Mutating a nanobody against an ATP synthase subunit domain

A histidine on one of the target's strands lay in the midst of the binding site, flanked by largely hydrophobic side chains. The target was an ATP synthase F1 complex delta/epsilon subunit N-terminal domain-containing protein from a Candidatus Saccharibacteria bacterium, and the binder was a nanobody. All structures and binding effects here were predicted by computer, and none was measured.

Target sequence: MAFGKKKAAVAPKEEAKPQKKEELKDEKGKPLMHVKVYAPFKNYFDEPAYSISAENHTGPFDILPRHHNFMTLMSACEMKIVAPTGDKTIRITRAVMHVKADQVVVFLDV

Starting nanobody: QVQLQESGGGLVQAGGSLRLSCAASGSSISDGLVGWYRQAPGKQREFVAISHEDFSLPAGSVKGRFTISRDNAKNTVYLQMNSLEPEDTAVYYCNVRLNGDDYWGQGTQVTVSA

Co-folded model of the target and the binder:
Amino acid sequence: MAFGKKKAAVAPKEEAKPQKKEELKDEKGKPLMHVKVYAPFKNYFDEPAYSISAENHTGPFDILPRHHNFMTLMSACEMKIVAPTGDKTIRITRAVMHVKADQVVVFLDV
Amino acid sequence: QVQLQESGGGLVQAGGSLRLSCAASGSSISDGLVGWYRQAPGKQREFVAISHEDFSLPAGSVKGRFTISRDNAKNTVYLQMNSLEPEDTAVYYCNVRLNGDDYWGQGTQVTVSA
Repeated sequence: MAFGKKKAAVAPKEEAKPQKKEELKDEKGKPLMHVKVYAPFKNYFDEPAYSISAENHTGPFDILPRHHNFMTLMSACEMKIVAPTGDKTIRITRAVMHVKADQVVVFLDV
Repeated sequence: QVQLQESGGGLVQAGGSLRLSCAASGSSISDGLVGWYRQAPGKQREFVAISHEDFSLPAGSVKGRFTISRDNAKNTVYLQMNSLEPEDTAVYYCNVRLNGDDYWGQGTQVTVSA
């Protein structure tokens, strides 16, 4: 019997690997993703969110939890974040968004 | 604190190639947003290429000609510039955003002659 080789990670979803409890959900089980938005000297947002709406060169787009990985240069727009703490709008002139594994990082003023 | 030092600039004829390097010291840049910007005389600084983790995005004006890359083991960012044109003449700056901080190098001059 293969002993002492397998990690205790019985969950196939790997939420135990890079981030514990990384499948963020609200109290009703609705999926969340962690969103960070910051500029060189200021953090604008660092909380779970249900969605982000923004624009890039192809037009408007939305990001939801479990979105595939990608990175894009955002166009000038009003970026809207829907979150358990309320909706937020951040005016973008130029920014980069990187989406990976239910983490979204937005770098403003690029 | 992160210190950035660019190198590899110089004079090159149109159609030629240069590779810029940006060596970082102080802290690892592996989690950072890294980028190259440039500023030509009398113009505003403009985005050239950026990279975060395994993704990279060149500016439209250099897409297909310039490639940003990084070697996290050497804590270094690169810009490979091919098919250079006189309009690429500028001072090129390395930029790293890490942990809410923004770091810039001193710049390296690239001059492309016809």

Numbering ran sequentially along each chain, with no antibody scheme. That histidine, the target's His98, touched His52, Glu53 and Phe55 in the binder's CDR2 loop. The binder's CDR1 met the target's Phe107, its CDR3 met Pro40 and the end of the target chain, and framework residues Tyr37 and Phe47 rested on the target's Val110 and Leu73. Each mutant was built on the running best and compared with it.

The first mutant changed leucine 33 to phenylalanine in CDR1 and arginine 97 to glutamate in CDR3. The leucine had rested on the target's Phe107, while the arginine had touched its Pro40 and Val110 and hydrogen-bonded to the backbone of its Leu108 and Asp109. This variant was predicted to lose much of its affinity. No reliable pose emerged. Glutamate cannot donate hydrogen bonds to backbone carbonyls, a plausible cause, although the two mutations could not be separated.

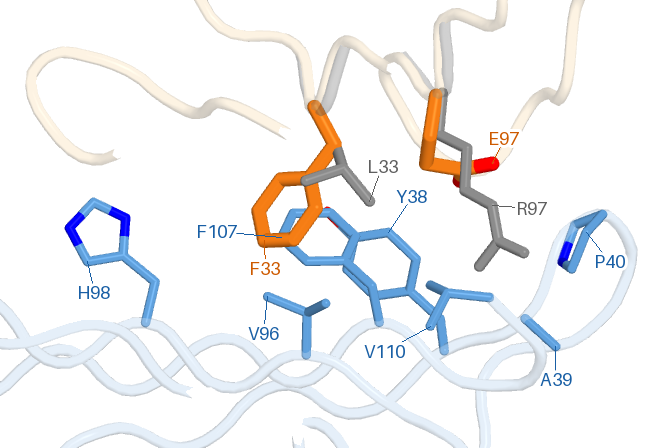
Arginine 97 to glutamate and leucine 33 to phenylalanine near the target's Pro40, Phe107 and Val110, with old side chains gray, new ones orange and target residues blue. Throughout, dashed lines are the polar contacts of just the one model drawn; the text goes by what most predictions agree on, which may be fewer bonds.

Next came arginine 97 to asparagine alone, at the same CDR3 contact with the target's Pro40 and chain end. Introducing it gave looser predicted binding, again without a dependable pose. Asparagine can donate hydrogen bonds, but it is short and uncharged and probably could not reach the target's backbone.

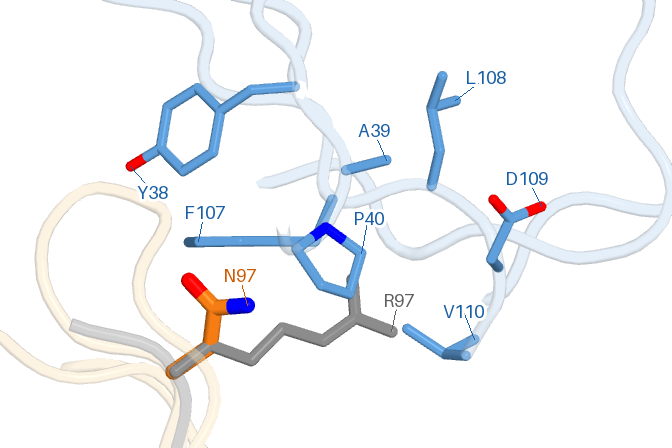
Arginine 97 to asparagine beside the target's Pro40, Leu108, Asp109 and Val110.

Serine 51 to valine altered a CDR2 residue that only grazed the target's Met71. The modelled complex bound about as tightly as the running best. Valine made no lasting contact, suggesting that this position contributed little, and the serine stayed.

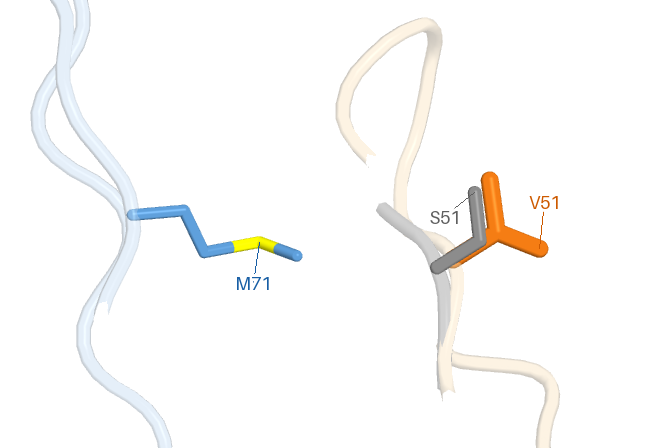
Serine 51 to valine near the target's Met71.

Glycine 100 to lysine was paired with aspartate 102 to glutamate, both in CDR3. The glycine had brushed the target's stretch from Tyr38 to Phe41, and the aspartate had touched its Pro40. With these mutations, the binder was predicted to hold the target far more firmly. The new lysine lay against the target's Phe41 and Lys42 and formed a backbone-to-backbone hydrogen bond with Phe41, while the glutamate covered both Pro40 and Phe41. The binder's Arg97 gained a hydrogen bond to the backbone of the target's Tyr38, and its Asn99 settled against that tyrosine. The longer side chains probably supplied carbon surface for the exposed rings. The pair entered the running best together.

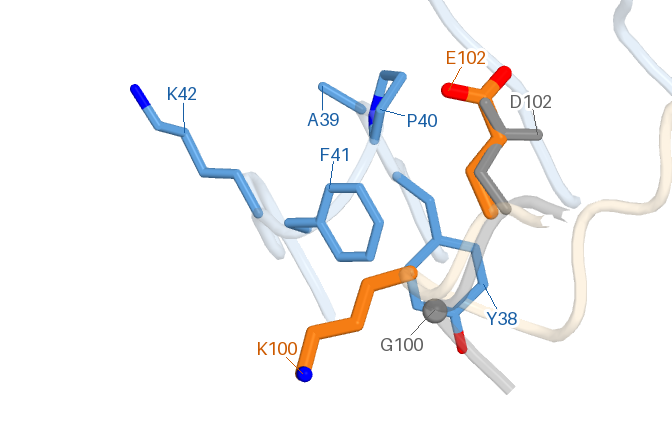
Glycine 100 to lysine and aspartate 102 to glutamate along the target's Tyr38 to Lys42.

Another mutant combined leucine 33 to isoleucine, at the contact with the target's Phe107, with glutamate 53 to arginine. The glutamate had touched the target's His98 and formed a salt bridge with the target's Lys100. Predicted binding was sharply diminished, and the binder could not be placed with confidence. Arginine would have set one positive charge against another, though isoleucine's different branching may also have hurt.

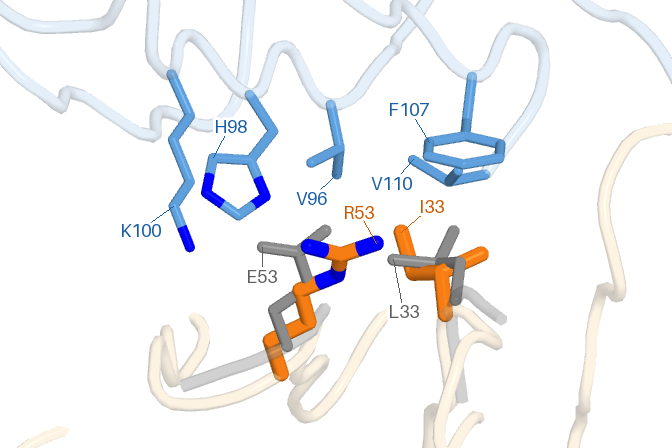
Leucine 33 to isoleucine and glutamate 53 to arginine near the target's His98, Lys100 and Phe107.

Leucine 33 to proline was tried with glutamate 102 to leucine. The old residues had touched the target's Phe107 and its Pro40 and Phe41, respectively. The variant was predicted to lose affinity. Proline reached the target's Tyr38 as well as Phe107, and the new leucine kept only Phe41. The binder shifted, gaining framework contacts but losing the hydrogen bond from its His52 and the contact between its Ile50 and the target's Val96. Either mutation might have pulled CDR2 out of place.

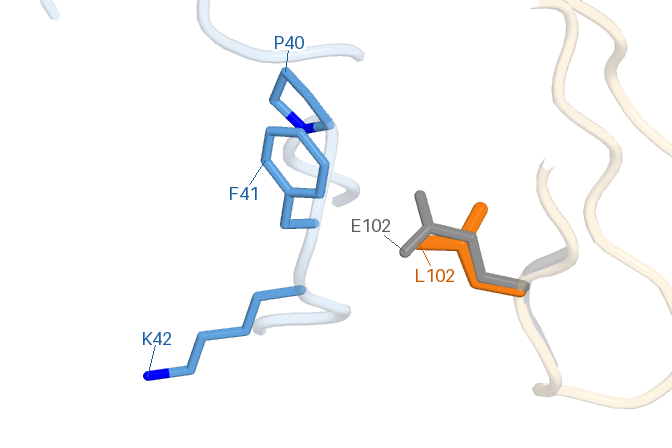
Glutamate 102 to leucine beside the target's Pro40, Phe41 and Lys42.

Isoleucine 50 to phenylalanine enlarged a CDR2 side chain that had rested on the target's Val96. Its introduction gave tighter predicted binding. The ring spanned the target's Val96 and Val110, while the binder's Leu33 picked up Val96 and its His52 picked up Met71. This hydrophobic patch apparently had room that isoleucine left unfilled. Phe50 was carried forward.

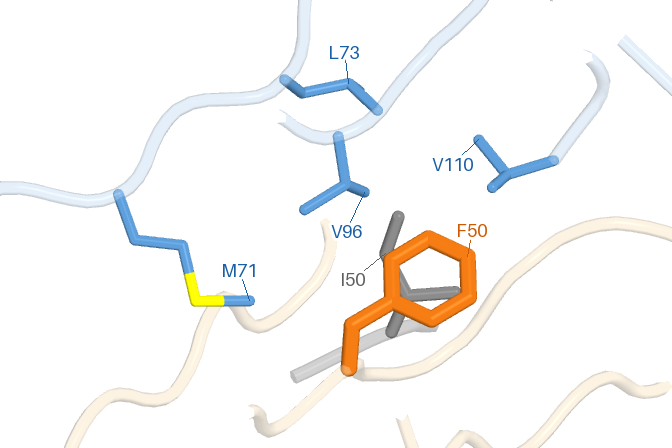
Isoleucine 50 to phenylalanine among the target's Met71, Leu73, Val96 and Val110.

Aspartate 54 to leucine changed a CDR2 residue with only a marginal contact to the target's Lys100. The modelled complex bound far less tightly than the running best. The binder took a different pose, in which leucine found no steady partner. So faint an original contact did not explain the loss; the aspartate may have shaped the loop or provided useful negative charge near the lysine.

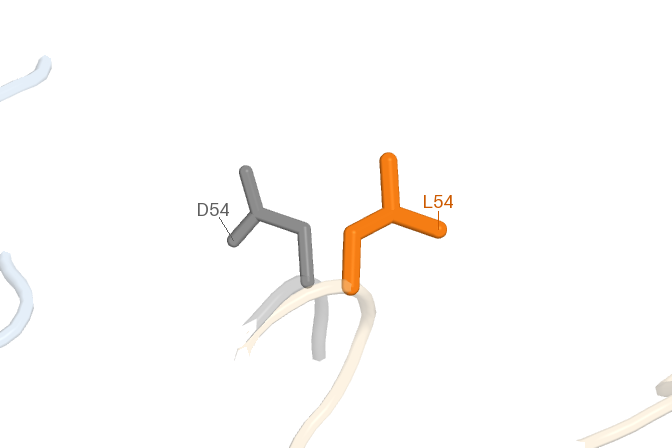
Aspartate 54 to leucine, with no target residue close enough to be drawn.

Histidine 52 to methionine replaced a CDR2 ring that had touched the target's Met71, His98 and Phe107 and hydrogen-bonded to His98. With methionine, the binder was predicted to hold the target more firmly. All three neighbors stayed in contact, although the hydrogen bond was gone. A flexible, unbranched chain probably fitted among them well enough to outweigh that loss. Met52 joined the running best.

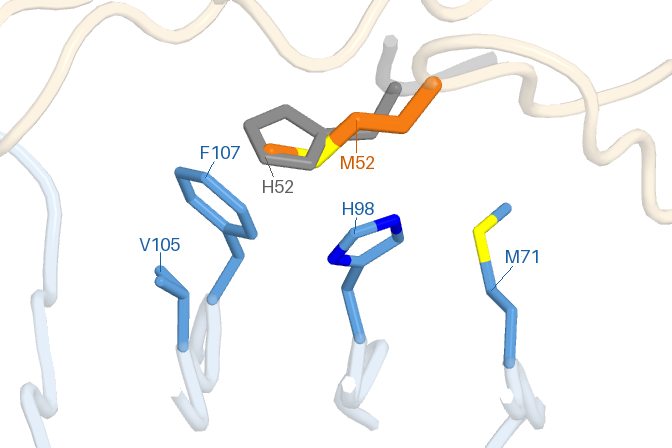
Histidine 52 to methionine among the target's Met71, His98 and Phe107.

Leucine 33 to phenylalanine was then combined with methionine 52 to leucine. Leu33 had touched the target's Val96 and Phe107, and Met52 its Met71, His98 and Phe107. Computed binding was greatly diminished. The new phenylalanine lost Val96 and the new leucine lost Phe107. The pose slid, taking the binder's Phe47 off the target's Leu73 and Arg94. Both replacements were hydrophobic, so shape was the likely problem, but this mutant could not show at which position.

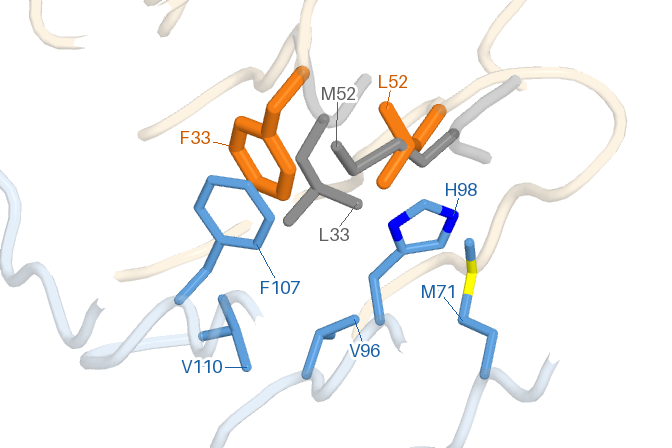
Methionine 52 to leucine and leucine 33 to phenylalanine near the target's Met71, Val96, His98 and Phe107.

Phenylalanine 50 to isoleucine restored the starting residue where the ring had come to cover the target's Leu73, Val96 and Val110. The variant was predicted to lose affinity, and Phe50 stayed. Isoleucine reached only Val96, and the binder's Phe47 lost the target's Leu73 and Arg94. The larger ring seemed both to fill the patch and to help seat the nearby framework.

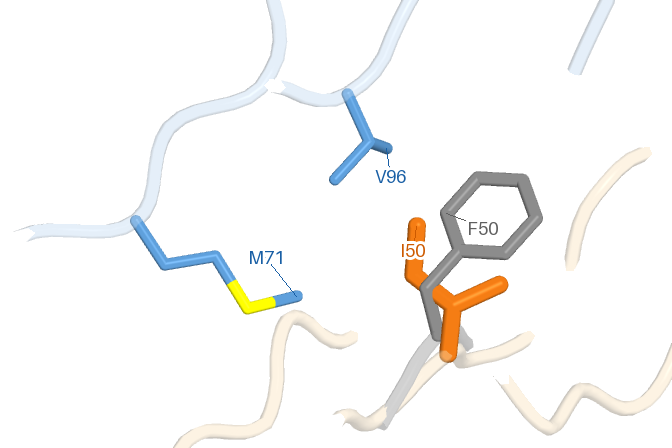
Phenylalanine 50 to isoleucine near the target's Met71 and Val96.

Glutamate 102 to aspartate shortened the side chain lying on the target's Pro40 and Phe41 while keeping its charge. Introducing it gave much looser predicted binding. Aspartate touched only Pro40. The binder's Lys100 no longer lay against the target's Phe41, and its Arg97 lost the hydrogen bond to the target's Tyr38, although its Asn99 gained one. Glutamate therefore mattered in its own right alongside the lysine, probably because one extra methylene brought it to Phe41 and steadied CDR3.

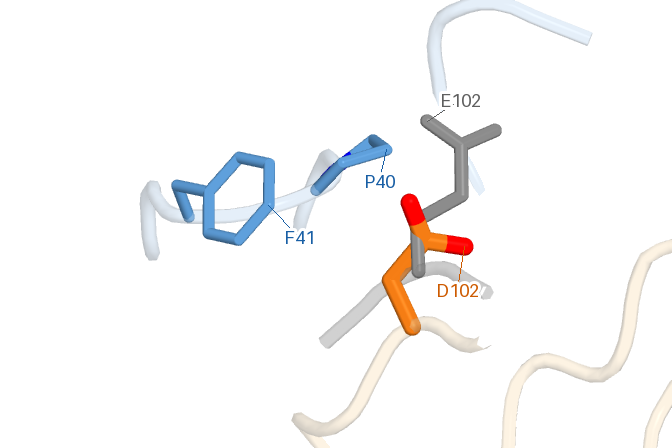
Glutamate 102 to aspartate beside the target's Pro40 and Phe41.

Glutamate 53 to tyrosine replaced the CDR2 residue that formed a salt bridge with the target's Lys100. The complex was predicted to bind far less tightly than the running best. The binder adopted another pose, with tyrosine touching and hydrogen-bonding to the target's Gln103. Taken with the arginine mutant, this suggested that the negative charge helped hold CDR2 in position.

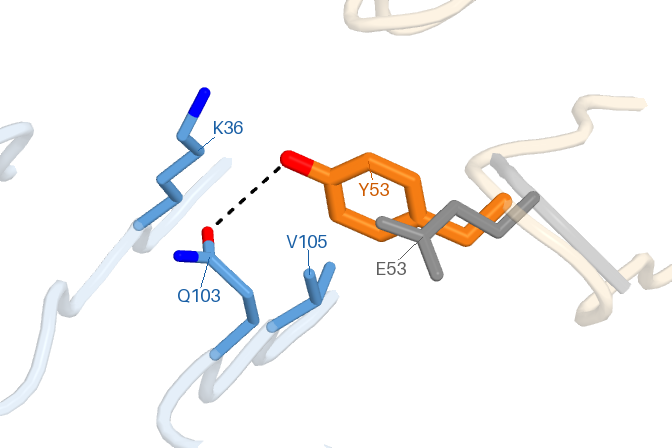
Glutamate 53 to tyrosine near the target's Lys36, Gln103 and Val105.

Leucine 33 to tyrosine was tested with phenylalanine 55 to alanine. The leucine had touched the target's Val96 and Phe107, and the CDR2 phenylalanine its Asn69, Phe70 and Met71. With both mutations, the modelled binder held the target much less firmly. In a different pose, tyrosine hydrogen-bonded to the target's His98 and touched Val105, while alanine kept only Met71. Crowding at 33, lost surface at 55, or both could have been responsible.

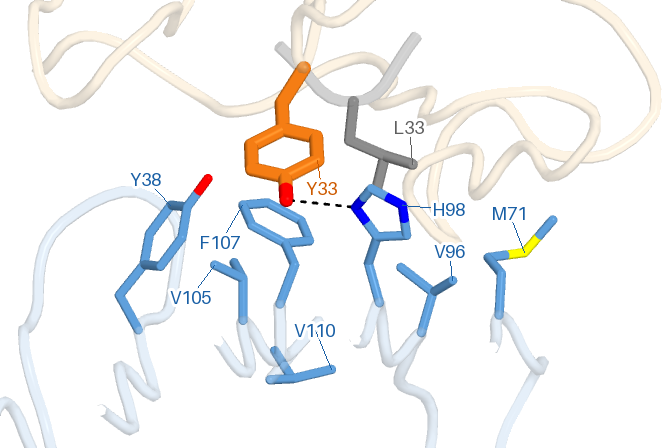
Leucine 33 to tyrosine near the target's Val96, His98, Val105 and Phe107.

Arginine 97 to proline changed the residue that now hydrogen-bonded to the backbone of the target's Tyr38 and Leu108 and lay against its Pro40 and Phe107. Predicted binding was severely diminished, with no trustworthy pose. Like glutamate and asparagine, proline lacked arginine's combination of reach and hydrogen-bond donors, and it may also have distorted CDR3.

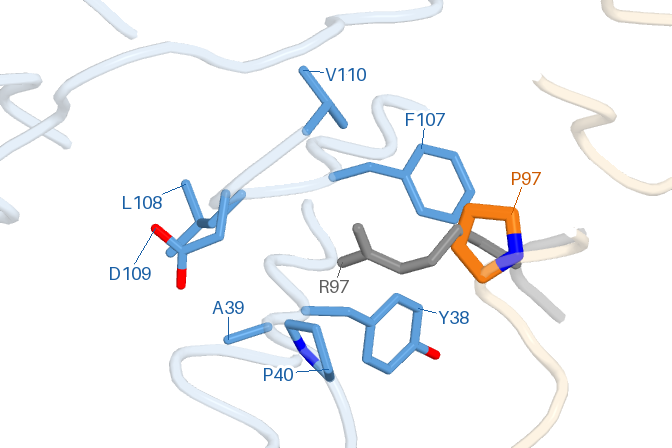
Arginine 97 to proline near the target's Tyr38, Pro40, Phe107 and Leu108.

Methionine 52 to leucine was also made alone, at the contact with the target's Met71, His98 and Phe107. The variant was predicted to lose much of its affinity. Leucine left all three and touched only the target's Val105. This mutation was thus damaging without any change at 33, and methionine's advantage probably came from length and flexibility more than hydrophobicity alone.

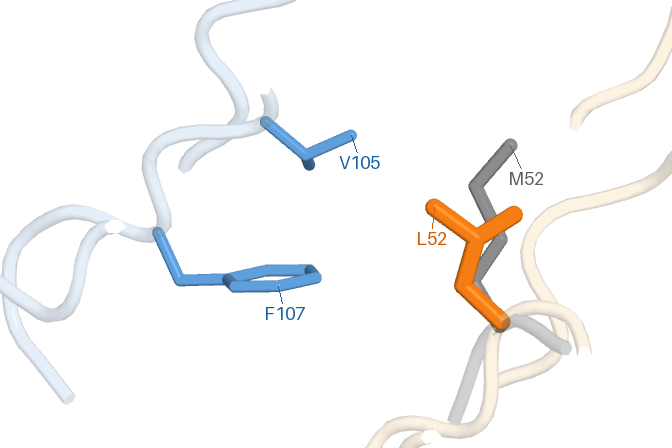
Methionine 52 to leucine near the target's Val105 and Phe107.

The best design overall carried isoleucine 50 to phenylalanine, histidine 52 to methionine, glycine 100 to lysine and aspartate 102 to glutamate. It was predicted to bind far better than the starting nanobody, with a confidently modelled interface.

Final nanobody: QVQLQESGGGLVQAGGSLRLSCAASGSSISDGLVGWYRQAPGKQREFVAFSMEDFSLPAGSVKGRFTISRDNAKNTVYLQMNSLEPEDTAVYYCNVRLNKDEYWGQGTQVTVSA

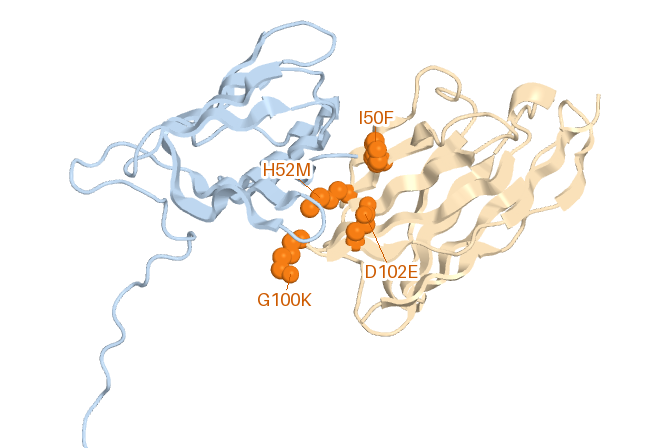
The final complex, with the target pale blue, the binder pale orange and side chains that differ from the start as orange spheres.

The predictions favored a binder that filled the target's hydrophobic strand surface with well-matched shapes: an aromatic ring at 50 over the target's Leu73, Val96 and Val110, and a flexible methionine at 52 among its Met71, His98 and Phe107. The binder's Leu33 and Phe55 bordered this core; every mutant that changed them fared worse, though neither was changed alone. In CDR3, the predictions favored arginine at 97 to reach the target's backbone, and glutamate at 102, with lysine at 100, to cover its Pro40 and Phe41. They also favored keeping the binder's acidic Glu53 and Asp54 near the target's Lys100. The changes to avoid were replacing Arg97, removing either of those acids, shrinking the side chain at 50 or 102, and putting leucine at 52.